Researcher: The target is the FAD assembly factor SdhE from Shewanella oneidensis: MELMNIARVRWACRRGMLELDVLFQPFVDNVYQDLSDEDKVLFIRLLECEDPELFAWFMGHEVCPDPELARMVVQVRGRAAP

The starting binder is a nanobody: EVQLVESGGGLVQPGGSLTLSCAASGFSITYYIMAWYRQAPGKKRELVAFILLLGVARYMDSVKGRFTISRDNAKNSVYLQMNSLRAEDTAVYYCAAESVVTGEESWGQGTLVTVSS

In silico complex, binder last:
């Protein structure tokens, strides 16, 4: 049975934008639970960013100005690419 | 001792407004996903809204545009602003906290909201 907080995080991963959903859904399903406490908090902070910002960061159009969030962007993107 | 205490419930006419408050003690809500649930007589408890760590919120479809969840980490409190209330909103409303880190859940005892003319 899925924990309540994971259900909330999974709901927040559903952006309605295919480019983001294909990155977030596998990450929450396969990686999130095994993250450190600090990285779980960082992932949730990343989910609180706006879709245009997220899209720009994940597509490499812009660099996330927050170094901690930038590290999480790399983790999520790397999980989907290499 | 971890506690969540709801307040602000009461009797209100259809179309009216109420603000529910949830005060946490014994822990900081900073790393908790906060939520409001409700349970009408004879029905299952249902999620109304939740709010992530920095303020991004999600709502069940039937309350979107009418209800607003917010958090004030400095006051260790969570709120539910309920506008355009309807009879079907009548329920006991519960505040809940879920730790991002541990998955541990805490629940309040509830506050009754009755929407009736």

How does it sit?

Modeller: All structures and binding effects here are computed, not measured. Numbering runs sequentially along each chain, not by an antibody scheme. The binder's CDR2 lays leucines against target I44, R45 and E48, and its backbone from L53 to V56 hydrogen-bonds to that glutamate. Binder L47 and F50 cover target R8 and W11, while CDR3 reaches target M4, N5 and the helical face from D37 to I44.

Researcher: Binder L53 rests on target I44. Is L53W a gain-of-affinity edit?

Modeller: No, predicted affinity falls sharply, and the starting design remains the incumbent. No reliable pose emerges, so there are no new contacts to interpret. Tryptophan may be too bulky here.

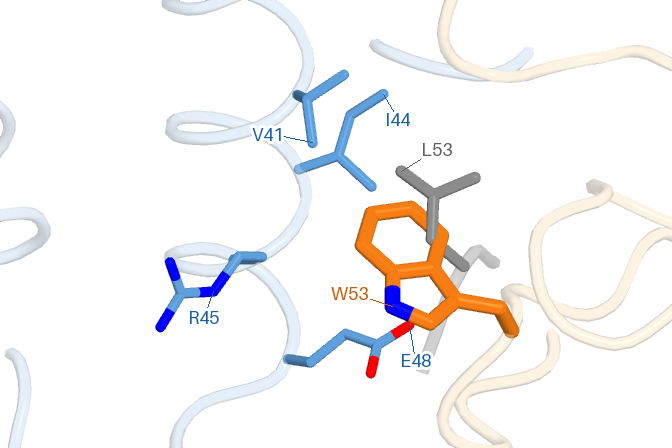
L53W beside target V41, I44, R45 and E48, with the old side chain gray, the new one orange and target residues blue. Here and below, any dashes link polar atoms that lie close in one sampled model; some don't hold up in repeat predictions, and the text doesn't count them.

Researcher: Binder L54 touches target R45 and E48, and E105 in CDR3 touches target M4. What does L54F+E105D do to the interaction?

Modeller: It is predicted to tighten it greatly, and this variant becomes the incumbent. F54 keeps the leucine's contacts and adds target V41, while D105 stays on target M4. The ring plausibly covers more of the helix, but this pair cannot separate the two contributions.

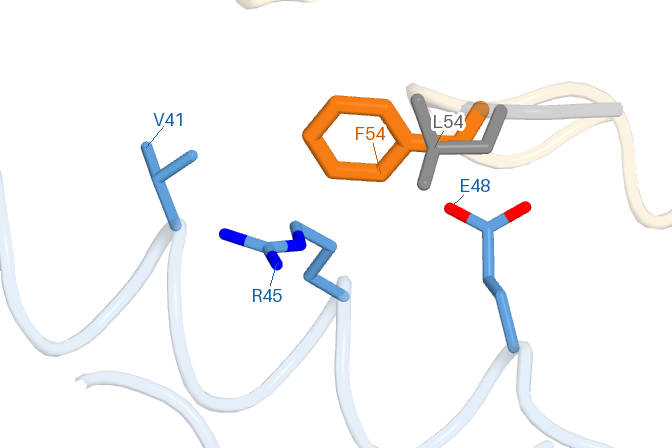
L54F with target V41, R45 and E48.

Researcher: I'm thinking about V56T in CDR2, where valine lies against target E48. Worth it?

Modeller: Not for binding; no real change is expected, so valine stays. Threonine adds a side-chain hydrogen bond to target E48, which may only repay the cost of taking both polar groups away from water.

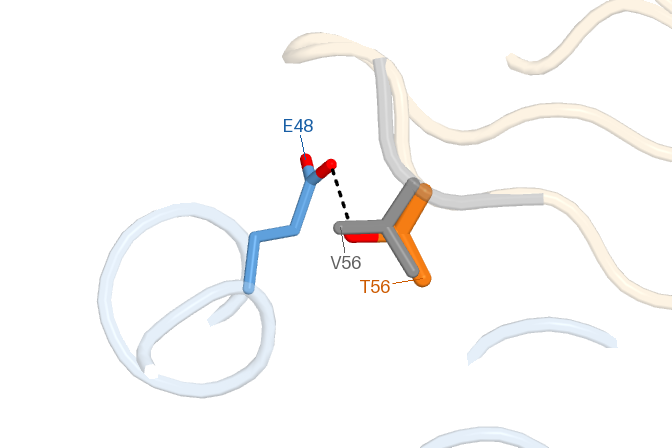
V56T with target E48.

Researcher: Binder F54 spans target V41, R45 and E48, and binder D105 meets target M4. Does F54D+D105W raise affinity?

Modeller: No, modelled affinity drops far below the incumbent's, with no trustworthy pose. Aspartate would replace a nonpolar ring with negative charge near target E48, and tryptophan might crowd target M4. Either could be responsible.

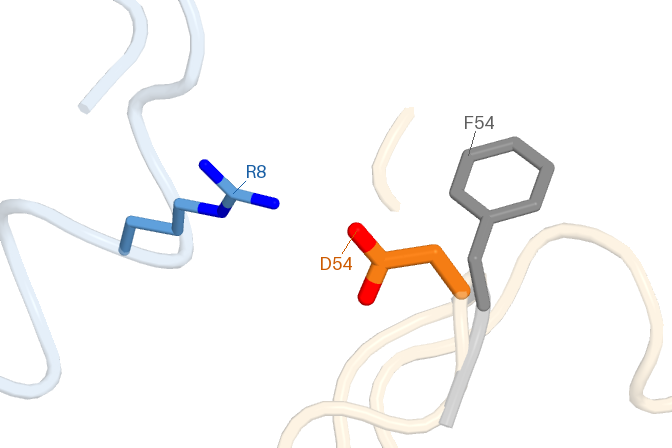
F54D with target R8, the old binder laid onto the new pose.

Researcher: V101 in CDR3 touches target D37. Say what V101I does to the interaction.

Modeller: It tightens the predicted interaction, and I101 joins the incumbent. Its partner is still target D37. The extra carbon may fill the space better, though the contacts alone don't explain the gain.

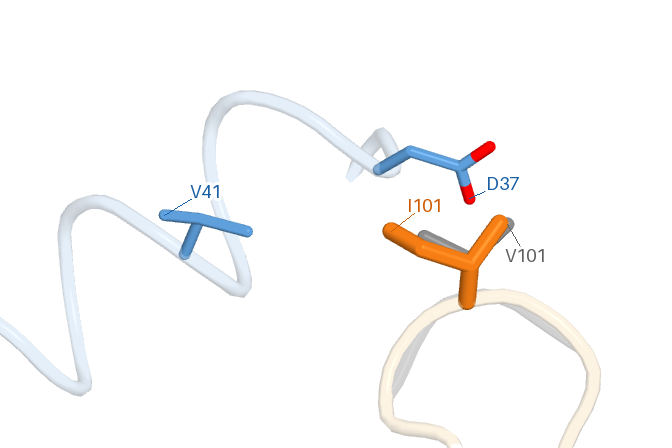
V101I with target D37 and V41.

Researcher: Is F54K+V56T worth trying? It replaces the ring over target V41, R45 and E48, and the valine beside that glutamate.

Modeller: Probably not; binding is predicted to fall, and neither edit is kept. T56 hydrogen-bonds to target E48 again. K54 still touches that glutamate, but loses the packing on target V41 and R45 and puts positive charge near the arginine. Since V56T alone looks neutral, lysine is the likelier cause.

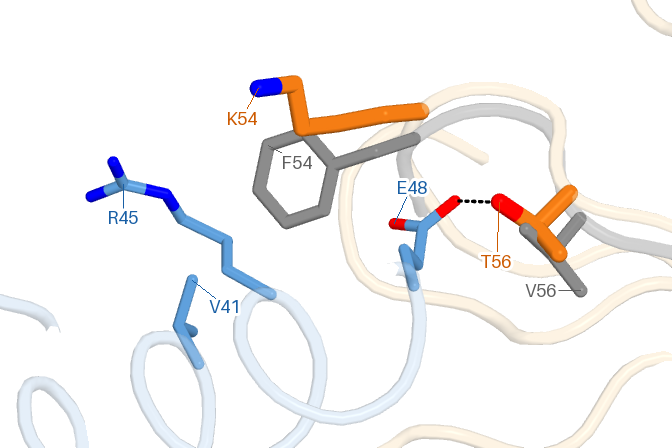
F54K+V56T with target V41, R45 and E48.

Researcher: Binder L53 now touches target V41 and I44. E98 in CDR3 lies against target M4 and N5 and forms a salt bridge with target R8. Does L53R+E98D improve affinity?

Modeller: No, a large loss is predicted, and the variant has no dependable pose. Arginine would bring charge to a nonpolar patch, while the shorter aspartate might not reach target R8. The two effects can't be told apart.

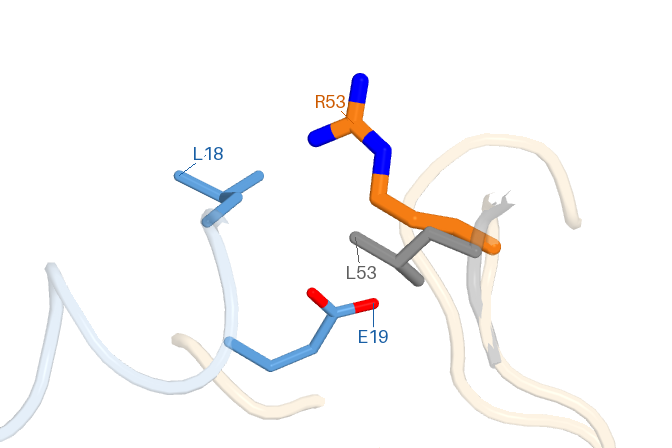
L53R with target L18 and E19, the old binder laid onto the new pose.

Researcher: With I101 in the binder, what does V56T do? The valine still sits against target E48.

Modeller: Nothing notable; the modelled interaction holds, and the incumbent stands. The extra hydrogen bond to target E48 forms, and binder L52 picks up target I44. Additional contacts evidently need not mean a better design.

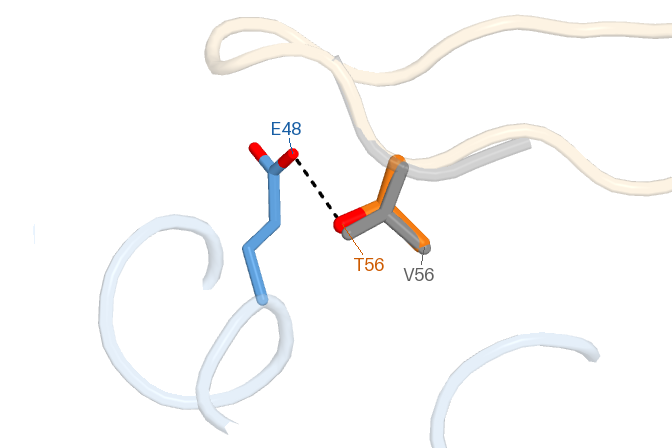
V56T beside target E48.

Researcher: G103 in CDR3 only grazes target L3 and N5. Is G103H worth making?

Modeller: Probably not; binding is predicted to fall steeply. Histidine reaches target M4, I6, Y32 and K40, hydrogen-bonding to the lysine. Contacts shift elsewhere too, with binder I33, L47 and L53 losing target N5, R8 and V41, respectively. Making room for the ring may displace the binder from a better fit.

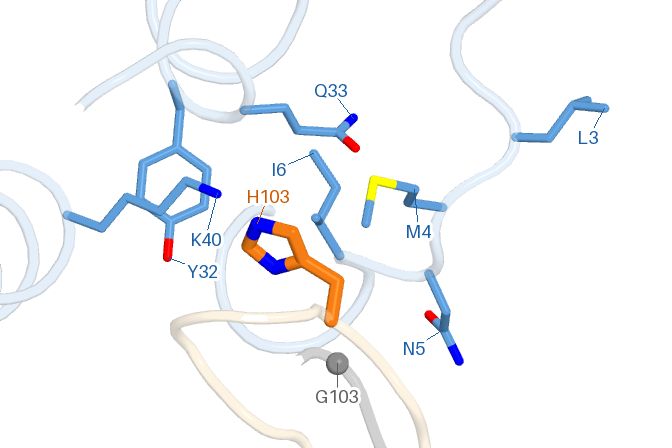
G103H among target L3, M4, N5, I6, Y32, Q33 and K40.

Researcher: The binder's own Y32, in CDR1, has no lasting target contact, and its V56 touches target E48. Is Y32S+V56T a gain in affinity?

Modeller: Yes, predicted affinity improves, and both edits enter the incumbent. T56 makes its hydrogen bond to target E48, while S32 finds no steady partner. Because V56T alone is neutral in the same background, Y32S seems to matter, by itself or together with threonine. The contacts don't show why; an effect on loop shape is one possibility.

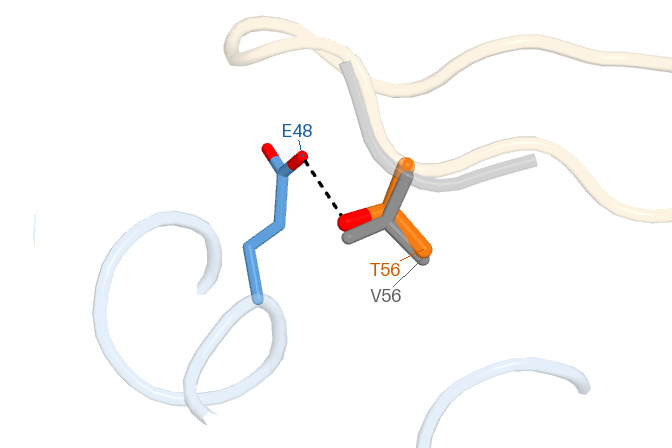
The V56T edit of Y32S+V56T, with target E48.

Researcher: In CDR3, V100 nestles against target K40 and I44, and D105 against target M4. Say what V100L+D105L does.

Modeller: It loosens the predicted interaction severely, leaving no credible pose. Leucine may be too long for the valine's space, or losing the aspartate may cost a favorable charge near target R8. Neither edit is isolated here.

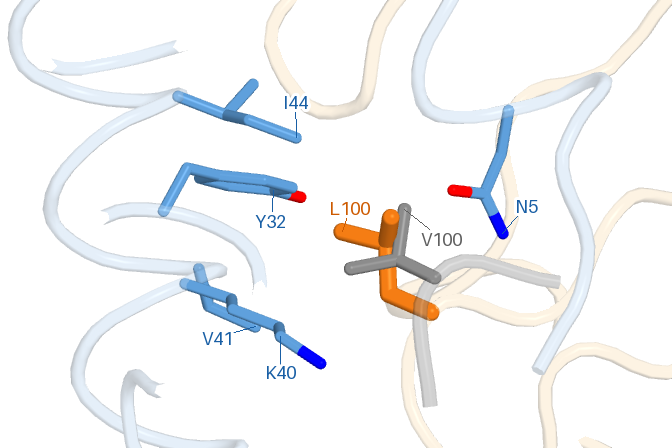
V100L with target N5, Y32, K40, V41 and I44.

Researcher: Binder F54 now covers target V41, I44, R45 and E48, with binder D105 still on target M4. Would F54L+D105T pay off?

Modeller: Probably not; weaker binding is expected. T105 keeps target M4, but L54 gives up target V41 and I44, and binder S99 loses its backbone hydrogen bond to target N5. Reduced nonpolar coverage is a plausible cause, though this pair alone can't establish it.

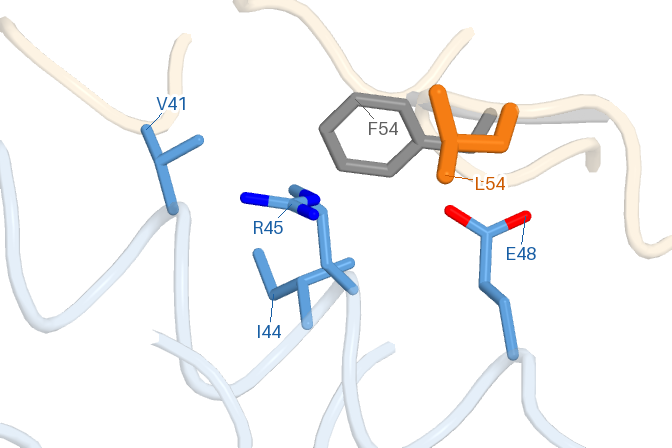
F54L with target V41, I44, R45 and E48.

Researcher: Y31 in CDR1 leans on target V41. Does Y31V increase affinity?

Modeller: No, computed affinity is about unchanged, and the incumbent keeps tyrosine. Valine scarcely reaches target V41. That contact may be dispensable because binder L53 and F54 already cover the same residue.

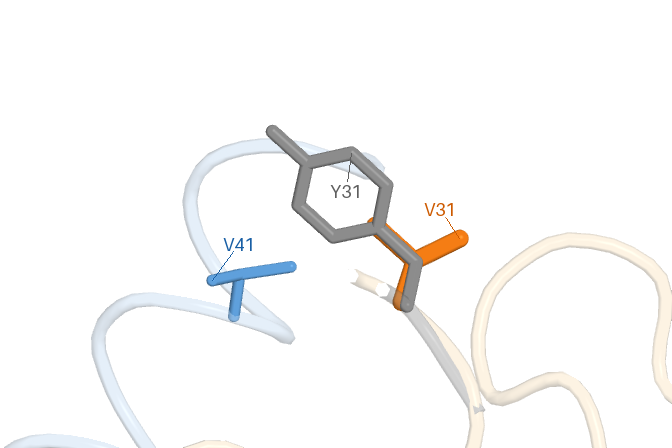
Y31V with target V41.

Researcher: In CDR3, the S99 backbone hydrogen-bonds to target N5, and I101 touches target D37. How does S99G+I101S affect the interaction?

Modeller: It is predicted to loosen it greatly. Both contacts survive, but binder F54 comes away from target V41 and R45. Glycine may make the loop too flexible, and serine removes nonpolar bulk where the larger isoleucine outperforms valine. Either might alter how the binder sits.

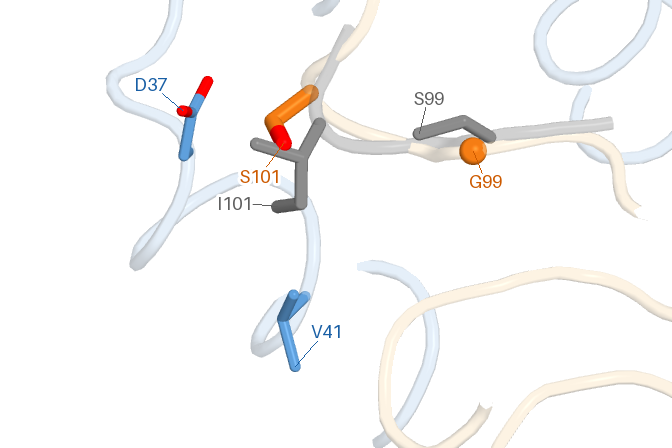
S99G+I101S with target D37 and V41.

Researcher: I'm considering F54L+T56G. The ring spans target V41, I44, R45 and E48, and the threonine hydrogen-bonds to that glutamate. Worth it?

Modeller: Probably not; binding is predicted to slip slightly. L54 again misses target V41 and I44, and G56 retains only its backbone bond to target E48. So mild a loss suggests that the side chain at binder position 56 is not essential.

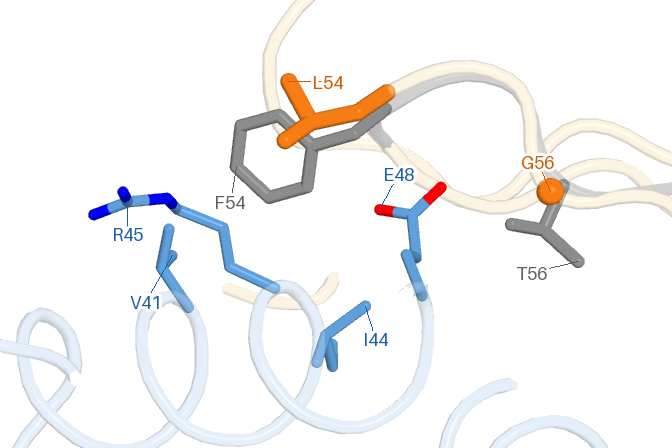
F54L+T56G with target V41, I44, R45 and E48.

Researcher: Binder L53 sits on target V41 and I44, while binder G103 just brushes target L3 and N5. Does L53F+G103D gain affinity?

Modeller: No, it reduces predicted affinity. F53 keeps the leucine's partners, and D103 touches target L3 and hydrogen-bonds to target N5, but binder F54 loses target V41. The adjacent rings may compete for space, or CDR3 may need its glycine.

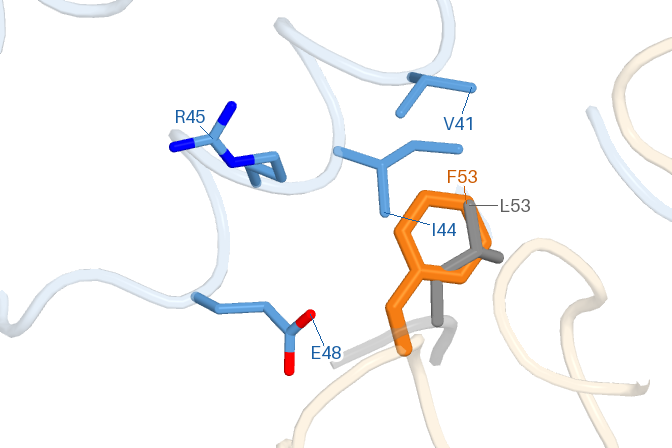
L53F with target V41, I44, R45 and E48.

Researcher: What does D105T do on its own, where the aspartate meets target M4?

Modeller: Nothing notable; the interaction is expected to hold, and aspartate stays. Threonine still touches target M4, although binder S99 loses its bond to target N5. This points to F54L as the likelier source of the loss in F54L+D105T.

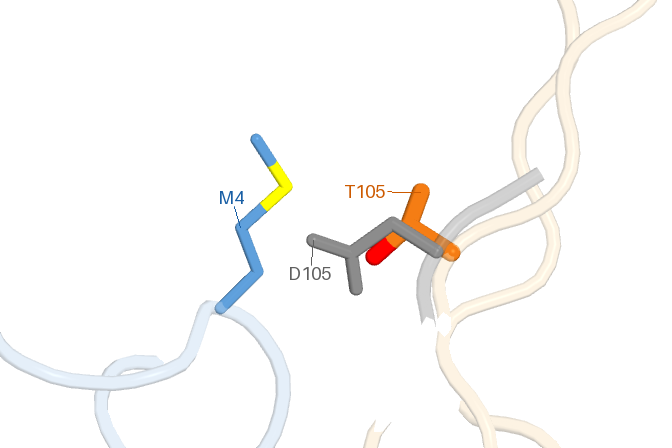
D105T with target M4.

Researcher: And D105R, at that same contact with target M4? Worth it?

Modeller: Probably not; a large fall in binding is predicted. Arginine keeps that contact and hydrogen-bonds to the backbone of target M4, but sits close to target R8. Binder Y31, E98 and S99 each lose a contact. With threonine tolerated here, charge repulsion or bulk is a better explanation than simply losing the acid.

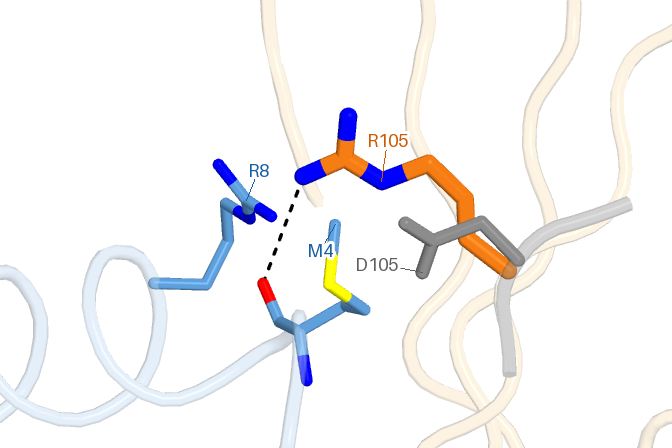
D105R with target M4 and R8.

Researcher: Which design comes out best overall?

Modeller: The incumbent carrying Y32S+L54F+V56T+V101I+E105D, which is predicted to bind far better than the start and has a confidently modelled interface. Its sequence is: EVQLVESGGGLVQPGGSLTLSCAASGFSITYSIMAWYRQAPGKKRELVAFILLFGTARYMDSVKGRFTISRDNAKNSVYLQMNSLRAEDTAVYYCAAESVITGEDSWGQGTLVTVSS

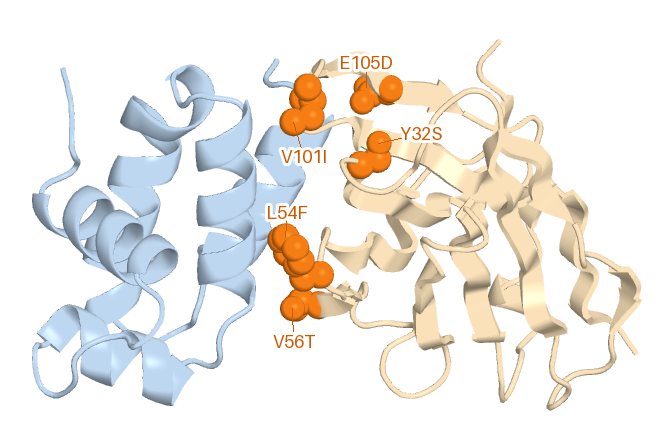
The whole final complex, with the target pale blue, the binder pale orange and side chains that differ from the start as orange spheres.

Researcher: So what does this target want from a binder?

Modeller: The predictions favor nonpolar cover over target V41 and I44, with leucine at binder position 53 and phenylalanine at 54, while the CDR2 backbone hydrogen-bonds to target E48. Binder L47 and F50 cover target R8 and W11, though no variant tests them. Binder positions 31 and 56 look more forgiving, and serine at 32 is favored alongside T56 without a steady contact of its own.

In CDR3, they favor isoleucine at 101 against target D37 and a compact polar residue, aspartate or threonine, at 105 beside target M4. They also favor keeping binder G103 and, on the weaker evidence of paired edits, S99, V100 and E98 with its salt bridge to target R8.

They argue against tryptophan at binder position 53, histidine at 103, arginine at 105 and probably either charge at 54. New hydrogen bonds bring little predicted benefit by themselves, so preserving the nonpolar fit and keeping positive charge away from target R8 and R45 come first.